User: The target is a putative nucleotidyltransferase from Hyphomicrobiales: MQTSEVISRLRAVEPQLRAFGVDGLYLFGSYARNEAGPDSDVDVFIDRAPGTKLDLDAFVGAYDVLKSALPVNVDYGTRTGLSKLIRDQIEMEAIRIF

The starting minibinder is: MIYHVQVYSSSVPPEEIDFDKDLELTDEADIEADSQREAIRKAYDKFGGKDVIIAFKLKSDENPVILVFYNGEVIKLFRKVKLKQ

Predicted starting complex, target first:
């Protein structure tokens, strides 16, 4: 799957993700670097809407939206959940979807 | 559906954790639920804690979904253990 198609599909679900309290969505990893192979996962991280709480139900609901939008495995987490070892690199390569 | 749930703990913070070697299995159970969302909620209610890592697997699915909690908040969800950095 091409990176441009991944971005297009992710942008298409912006309203659904915002309904769960997602205020930002960023693509990183092999797709963001245009290095994705046939078995590559889509890696994203999210920001919460200011002054809101992203509880368990909202977090999993947003995952269901992401999973349904893409024919490949999606890994996601909050910005604060990014690995400290590679956080700077992830934030430098990230493509803002919304 | 029946979800096989495995519960792991680690002394390593989630943002520093190596999911291949920093996890210790502490519990497991089968949970009946009508959806993945319901299975996650039931598993959290039963096993939830401060630094609990919960892996879910449908009986016919080889790739578990791993949910990471830190300080009572969910921070990460991925479909399989990442072996690449």

How does it sit?

Expert: Every structure and effect here is computed, with outcomes judged from predicted interfaces rather than measured. The binder's fifth strand pairs its backbone with target Tyr76 and Thr78. Side chains from its helix and its fourth and fifth strands cover target Leu56, Phe59, Val60 and Tyr63, while an acidic loop meets target Lys84.

User: What does p.Glu15Asp + p.Thr26Ile + p.Leu83Tyr do to the binder?

Expert: Loop residue Glu15 contacts target Ser83 and Lys84; the others have no steady partner. The mutant is computed to be neutral, so the parent stays. The shorter Asp15 keeps the backbone bond with Lys84 but loses the one to Ser83.

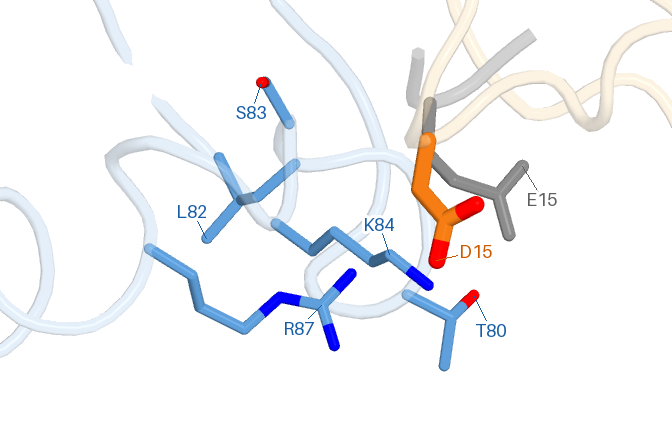
Substitution p.Glu15Asp near target Ser83 and Lys84, with the old side chain gray, the new orange and target residues blue. Only one of the repeated predictions is pictured each time, with dashes for its possible hydrogen bonds; the discussion ignores those that don't recur across predictions.

User: And p.Glu15Asp + p.Phe47Tyr?

Expert: Glu15 again starts against target Ser83 and Lys84, while helix residue Phe47 lies off the interface. No appreciable change is expected, and the parent stays. Asp15 trades the Ser83 bond for a salt bridge with target Arg87, perhaps an even exchange.

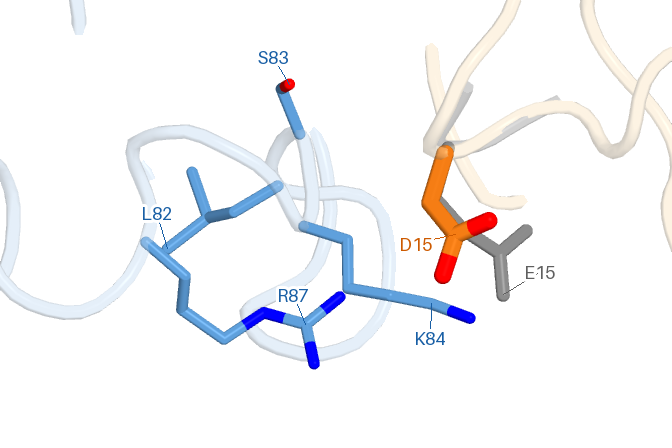
Substitution p.Glu15Asp near target Lys84 and Arg87.

User: What about p.Ile40Val + p.Tyr44Arg + p.Phe69Met?

Expert: Ile40 and Tyr44 on the helix and Phe69 on the fourth strand surround target Leu56, with Ile40 also reaching Val60. This is expected to hurt. No reliable placement emerges, but thinning that hydrophobic cover and adding charge is a plausible cause.

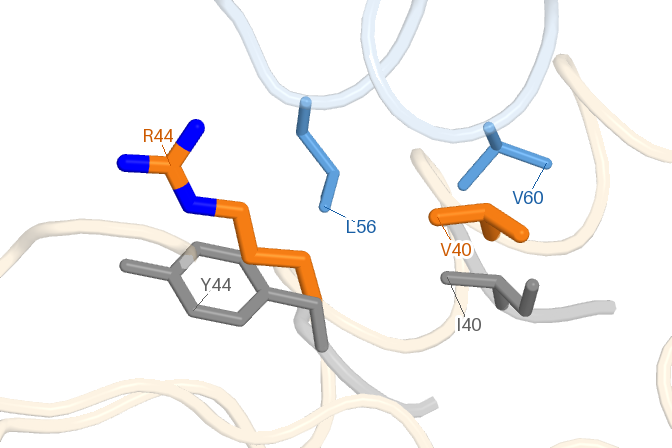
Substitutions p.Ile40Val + p.Tyr44Arg beside target Leu56 and Val60.

User: How does p.Arg41Pro + p.Glu73Arg + p.Leu77Val fare?

Expert: Arg41 and Glu73 form salt bridges with target Asp57 and Arg48, respectively; Leu77 rests against target Phe59, Tyr63 and Tyr76. The mutant is computed to be strongly unfavorable, and its position is uncertain. Proline in a helix, charge reversal and a smaller hydrophobic side chain could each contribute.

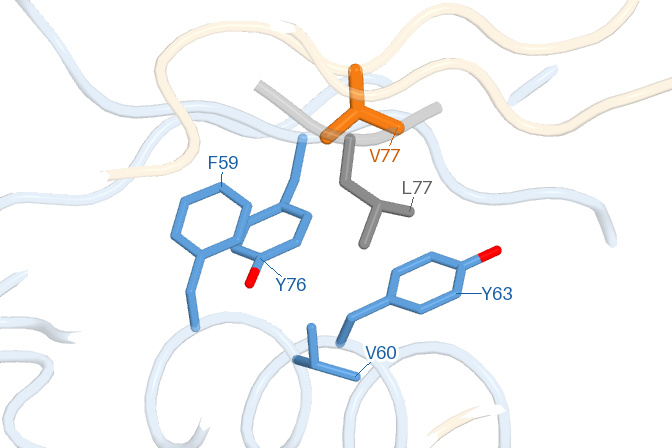
Substitution p.Leu77Val, laid onto the parent's pose, near target Phe59, Tyr63 and Tyr76.

User: And p.Glu15Asp + p.Val74Pro?

Expert: Glu15 meets target Ser83 and Lys84, and fifth-strand Val74 touches target Leu56 and Phe59. The pair is expected to help and becomes the parent. Asp15 gains a salt bridge with Lys84, while Pro74 keeps only Phe59. Since Asp15 appears in two neutral mutants, proline seems the likelier contributor, perhaps by stiffening the backbone.

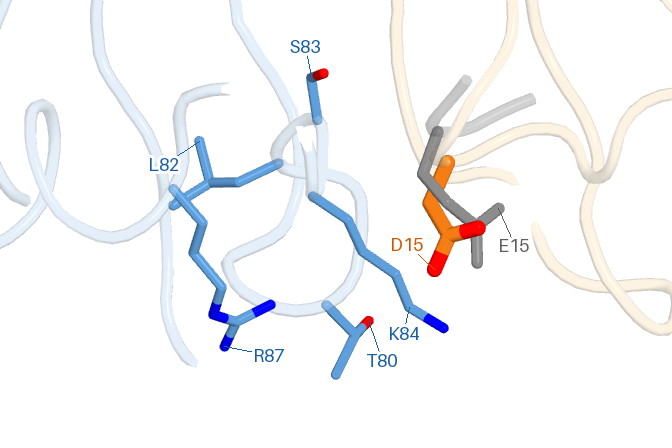
Substitution p.Glu15Asp beside target Ser83, Lys84 and Arg87.

User: What of p.Arg37Leu + p.Leu67Ser + p.Arg79Lys?

Expert: Helix residue Arg37 engages target Asp57, Val60 and Asp64, Leu67 touches target Phe59, and Arg79 bonds through its backbone to target Asp75. This is expected to hurt badly. The mutant cannot be placed confidently; removing both a salt bridge and hydrophobic packing may be why.

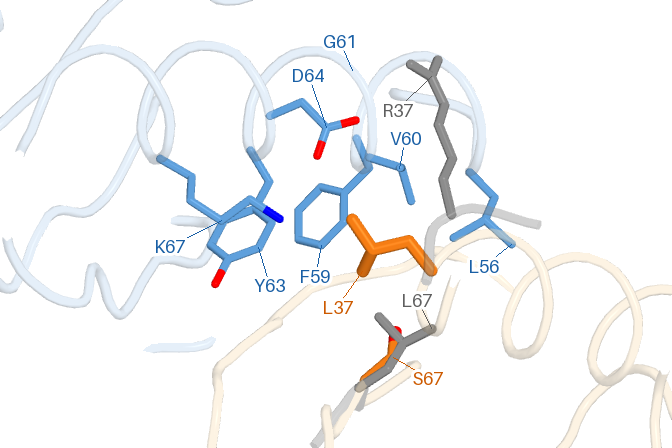
Substitutions p.Arg37Leu + p.Leu67Ser near target Phe59, Val60 and Asp64.

User: And p.Asp15Gly + p.Ile75Asn + p.Leu77Ile?

Expert: Asp15 holds target Lys84, Ile75 meets target Thr78 and Gly81, and Leu77 lies among the target's aromatic rings. The result is computed to be very unfavorable. Gly15 only grazes the target, Asn75 adds a hydrogen bond to Thr78 but leaves Gly81, and Ile77 keeps leucine's partners. That points tentatively to the first two substitutions.

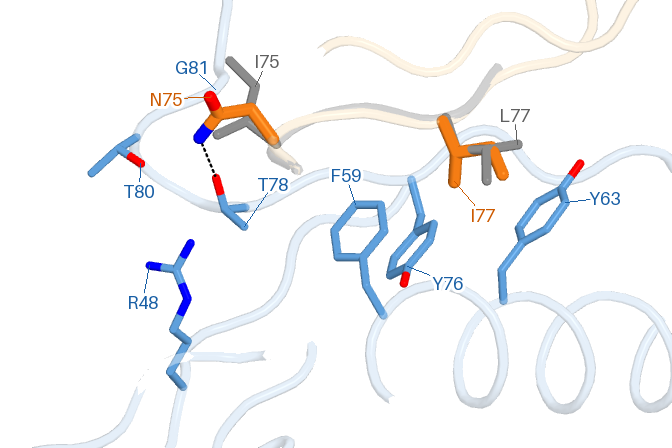
Substitutions p.Ile75Asn + p.Leu77Ile near target Phe59, Tyr76 and Thr78.

User: What about p.Glu73Trp + p.Pro74Val?

Expert: Glu73 pairs with target Arg48 and touches Lys53; Pro74 sits on target Phe59. The combination is expected to hurt greatly. Trp73 lies against target Lys53 and Leu54, and Val74 regains target Leu56. Extra packing apparently cannot replace the salt bridge and proline's rigidity.

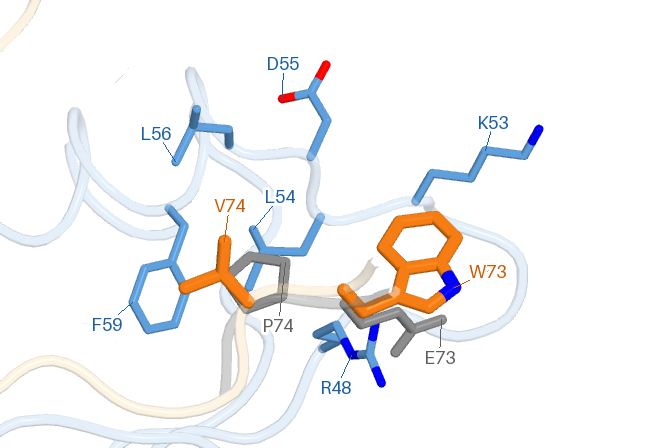
Substitutions p.Glu73Trp + p.Pro74Val near target Arg48, Lys53 and Phe59.

User: And p.Phe19Tyr + p.Lys76Arg + p.Lys84Leu?

Expert: Fifth-strand Lys76 only brushes the target around Gly77, and binder loop residues Phe19 and Lys84 lack steady contacts. Computed to be favorable, this mutant becomes the parent. Arg76 forms a salt bridge with target Asp75 and rests on Gly77. Binder Tyr70 and Ile75 gain target Thr80, though some contacts fade, including the Asp15 salt bridge. Arginine's broad charged group may explain the gain, but it is not tested alone.

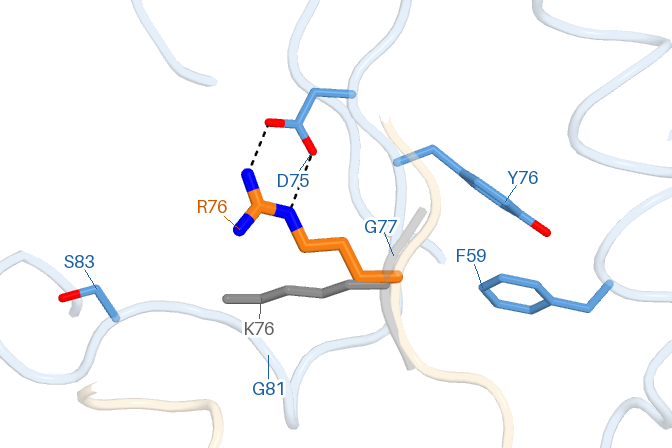
Substitution p.Lys76Arg beside target Asp75 and Gly77.

User: How about p.Arg79Glu + p.Lys80Arg?

Expert: Fifth-strand Arg79 now hydrogen-bonds to target Asn73, while Lys80 has no steady partner. The pair is computed to be unfavorable. Glu79 finds target Lys67, but binder Tyr70 and Arg76 lose their packing on target Thr80 and Gly77. The new salt bridge may come at the cost of the strand's fit.

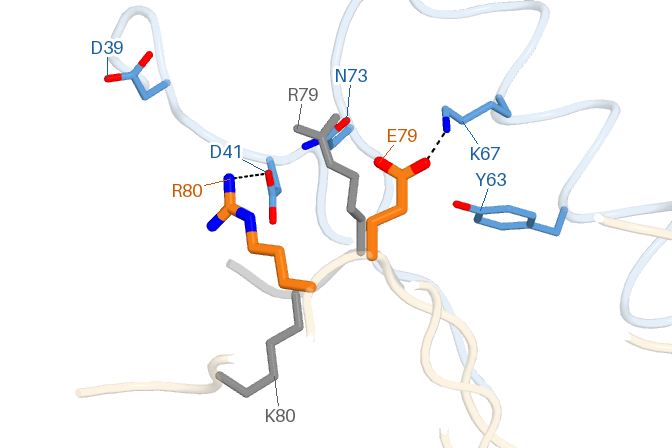
Substitutions p.Arg79Glu + p.Lys80Arg near target Asp41, Lys67 and Asn73.

User: And p.Val52Asn + p.Leu58Met + p.Arg79Glu?

Expert: Third-strand Val52 and Leu58 are off the interface, and Arg79 meets target Asn73. This is expected to hurt. Glu79 pairs with target Lys67 and still touches Asn73, yet binder Arg76 again leaves target Gly77. Glutamate is the shared suspect, although the other substitutions could disturb the fold.

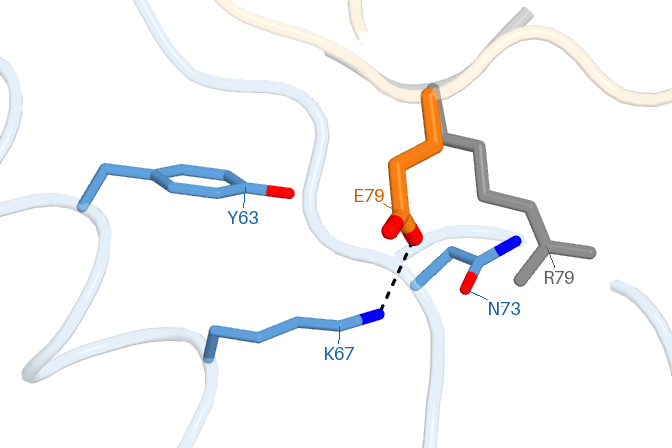
Substitution p.Arg79Glu near target Lys67 and Asn73.

User: What does p.Phe56Leu + p.Leu77Ile do?

Expert: Binder Phe56, on the third strand, has no steady target contact; Leu77 touches target Phe59, Tyr63 and Tyr76. The pair is expected to help and is carried forward. Ile77 keeps those partners and adds target Val60, while binder Leu67 leaves Phe59. A beta-branched side chain may suit this strand, though an indirect effect from binder Leu56 remains possible.

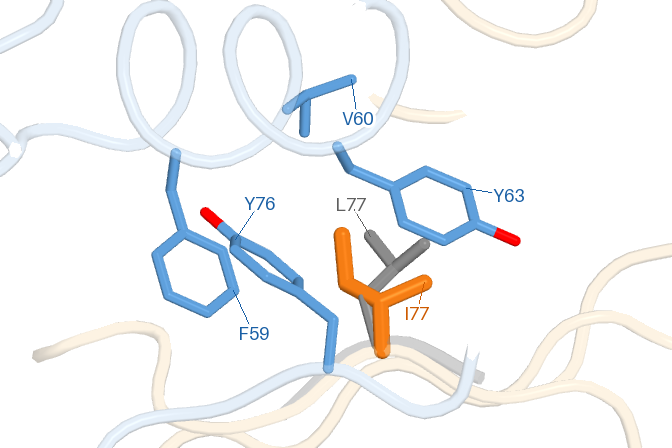
Substitution p.Leu77Ile among target Phe59, Val60, Tyr63 and Tyr76.

User: And p.Glu16Asp + p.Arg76Asn?

Expert: Loop residue Glu16 pairs with target Lys84, and Arg76 with target Asp75. The mutant is computed to be unfavorable. Asp16 preserves its contacts, whereas the short, neutral Asn76 barely reaches the target, so losing the Asp75 salt bridge is the likelier cause.

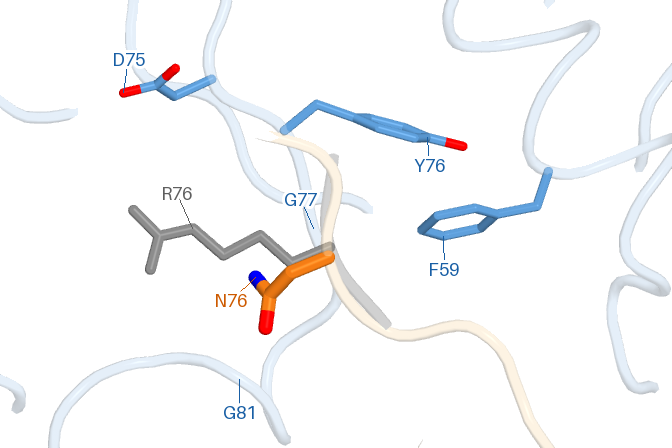
Substitution p.Arg76Asn near target Asp75 and Gly77.

User: What about p.Ile77Arg + p.Arg79Asn + p.Gln85Phe?

Expert: Ile77 occupies the hydrophobic patch, Arg79 touches target Asn73, and terminal Gln85 has no steady partner. This is expected to hurt severely. Arg77 hydrogen-bonds to target Tyr63 but loses Val60, and Asn79 makes a backbone bond to target Asp75, whose salt bridge with binder Arg76 disappears. A charge probably sits poorly in that patch.

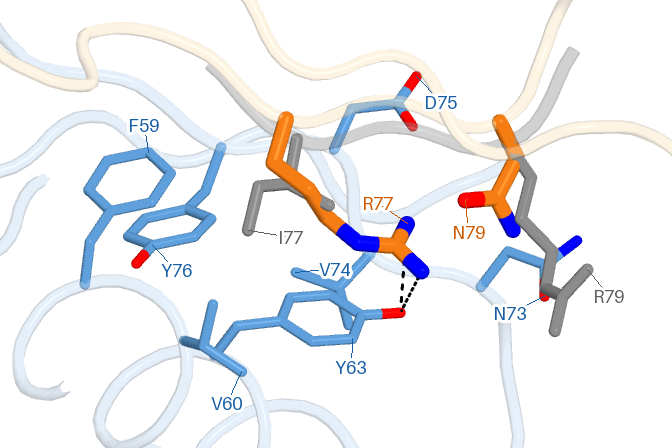
Substitutions p.Ile77Arg + p.Arg79Asn near target Tyr63, Asn73 and Asp75.

User: And p.Lys59Ile + p.Val65Leu + p.Leu83Tyr?

Expert: Fourth-strand Val65 just grazes target Tyr63; binder loop residues Lys59 and Leu83 make no steady contact. The mutant is computed to be favorable and becomes the parent. Leu65 now settles against Tyr63, plausibly through its longer reach. The other two remain off the interface, though their share cannot be separated.

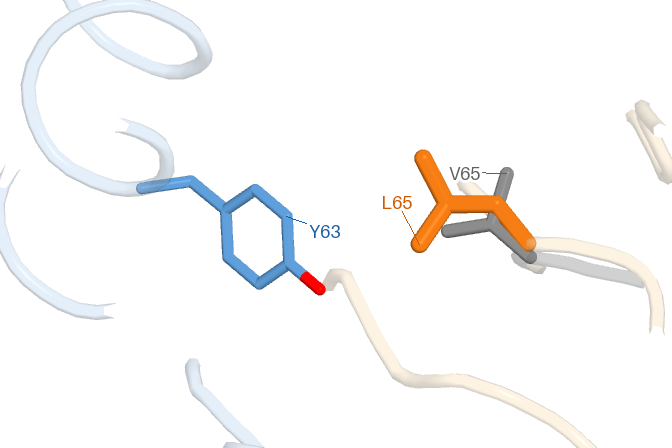
Substitution p.Val65Leu beside target Tyr63.

User: How does p.Arg79Glu + p.Val81Pro fare?

Expert: Arg79 and loop residue Val81 both skim target Asn73. The pair is expected to hurt. Glu79 again pairs with target Lys67, Pro81 has no steady contact, and binder Tyr70 loses target Thr80. That salt bridge again seems to cost packing elsewhere.

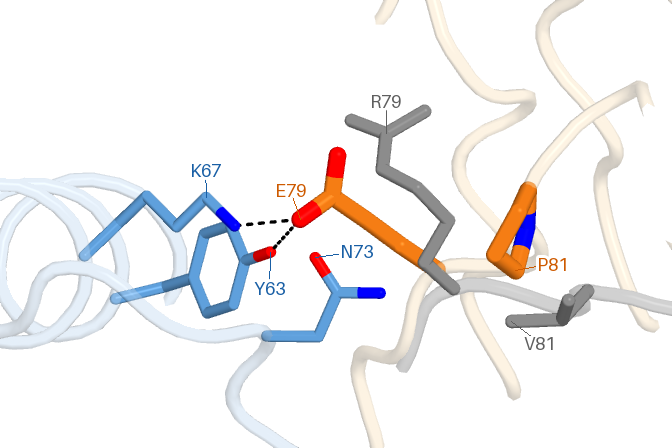
Substitutions p.Arg79Glu + p.Val81Pro near target Lys67 and Asn73.

User: Which design comes out best?

Expert: The current parent, computed to be far more favorable than the start, carries p.Glu15Asp + p.Phe19Tyr + p.Phe56Leu + p.Lys59Ile + p.Val65Leu + p.Val74Pro + p.Lys76Arg + p.Leu77Ile + p.Leu83Tyr + p.Lys84Leu.

Its sequence is: MIYHVQVYSSSVPPDEIDYDKDLELTDEADIEADSQREAIRKAYDKFGGKDVIIALKLISDENPLILVFYNGEPIRIFRKVKYLQ

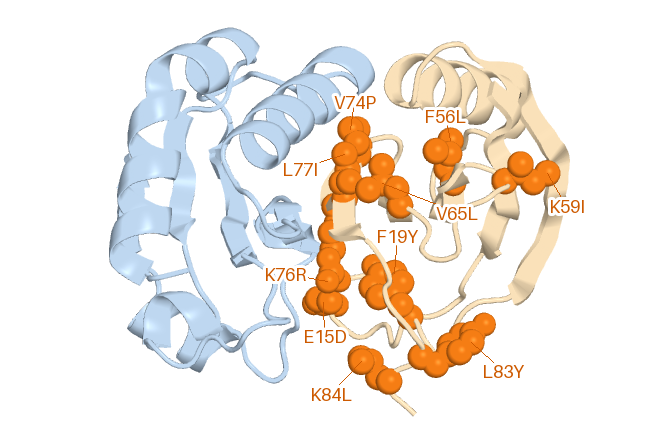
The final complex, with the target pale blue, the binder pale orange and side chains differing from the start as orange spheres.

User: What does this target want from a binder?

Expert: The predictions favor a strand whose Ile75 and Ile77 pair their backbones with target Thr78 and Tyr76, beside broad hydrophobic cover. Binder Ile40, Tyr44 and Phe69 enclose target Leu56, Pro74 and Ile77 meet target Phe59, and Leu65 reaches target Tyr63.

Around that patch they favor complementary charges: binder Glu16 and Glu73 against target Lys84 and Arg48, and binder Arg37, Arg41 and Arg76 against target Asp64, Asp57 and Asp75, respectively.

They disfavor mutants that remove those salt bridges, put charged or small polar residues in the hydrophobic cover, or place glycine at binder position 15 or glutamate at 79. Because the substitutions come in groups, each single-position preference remains an inference.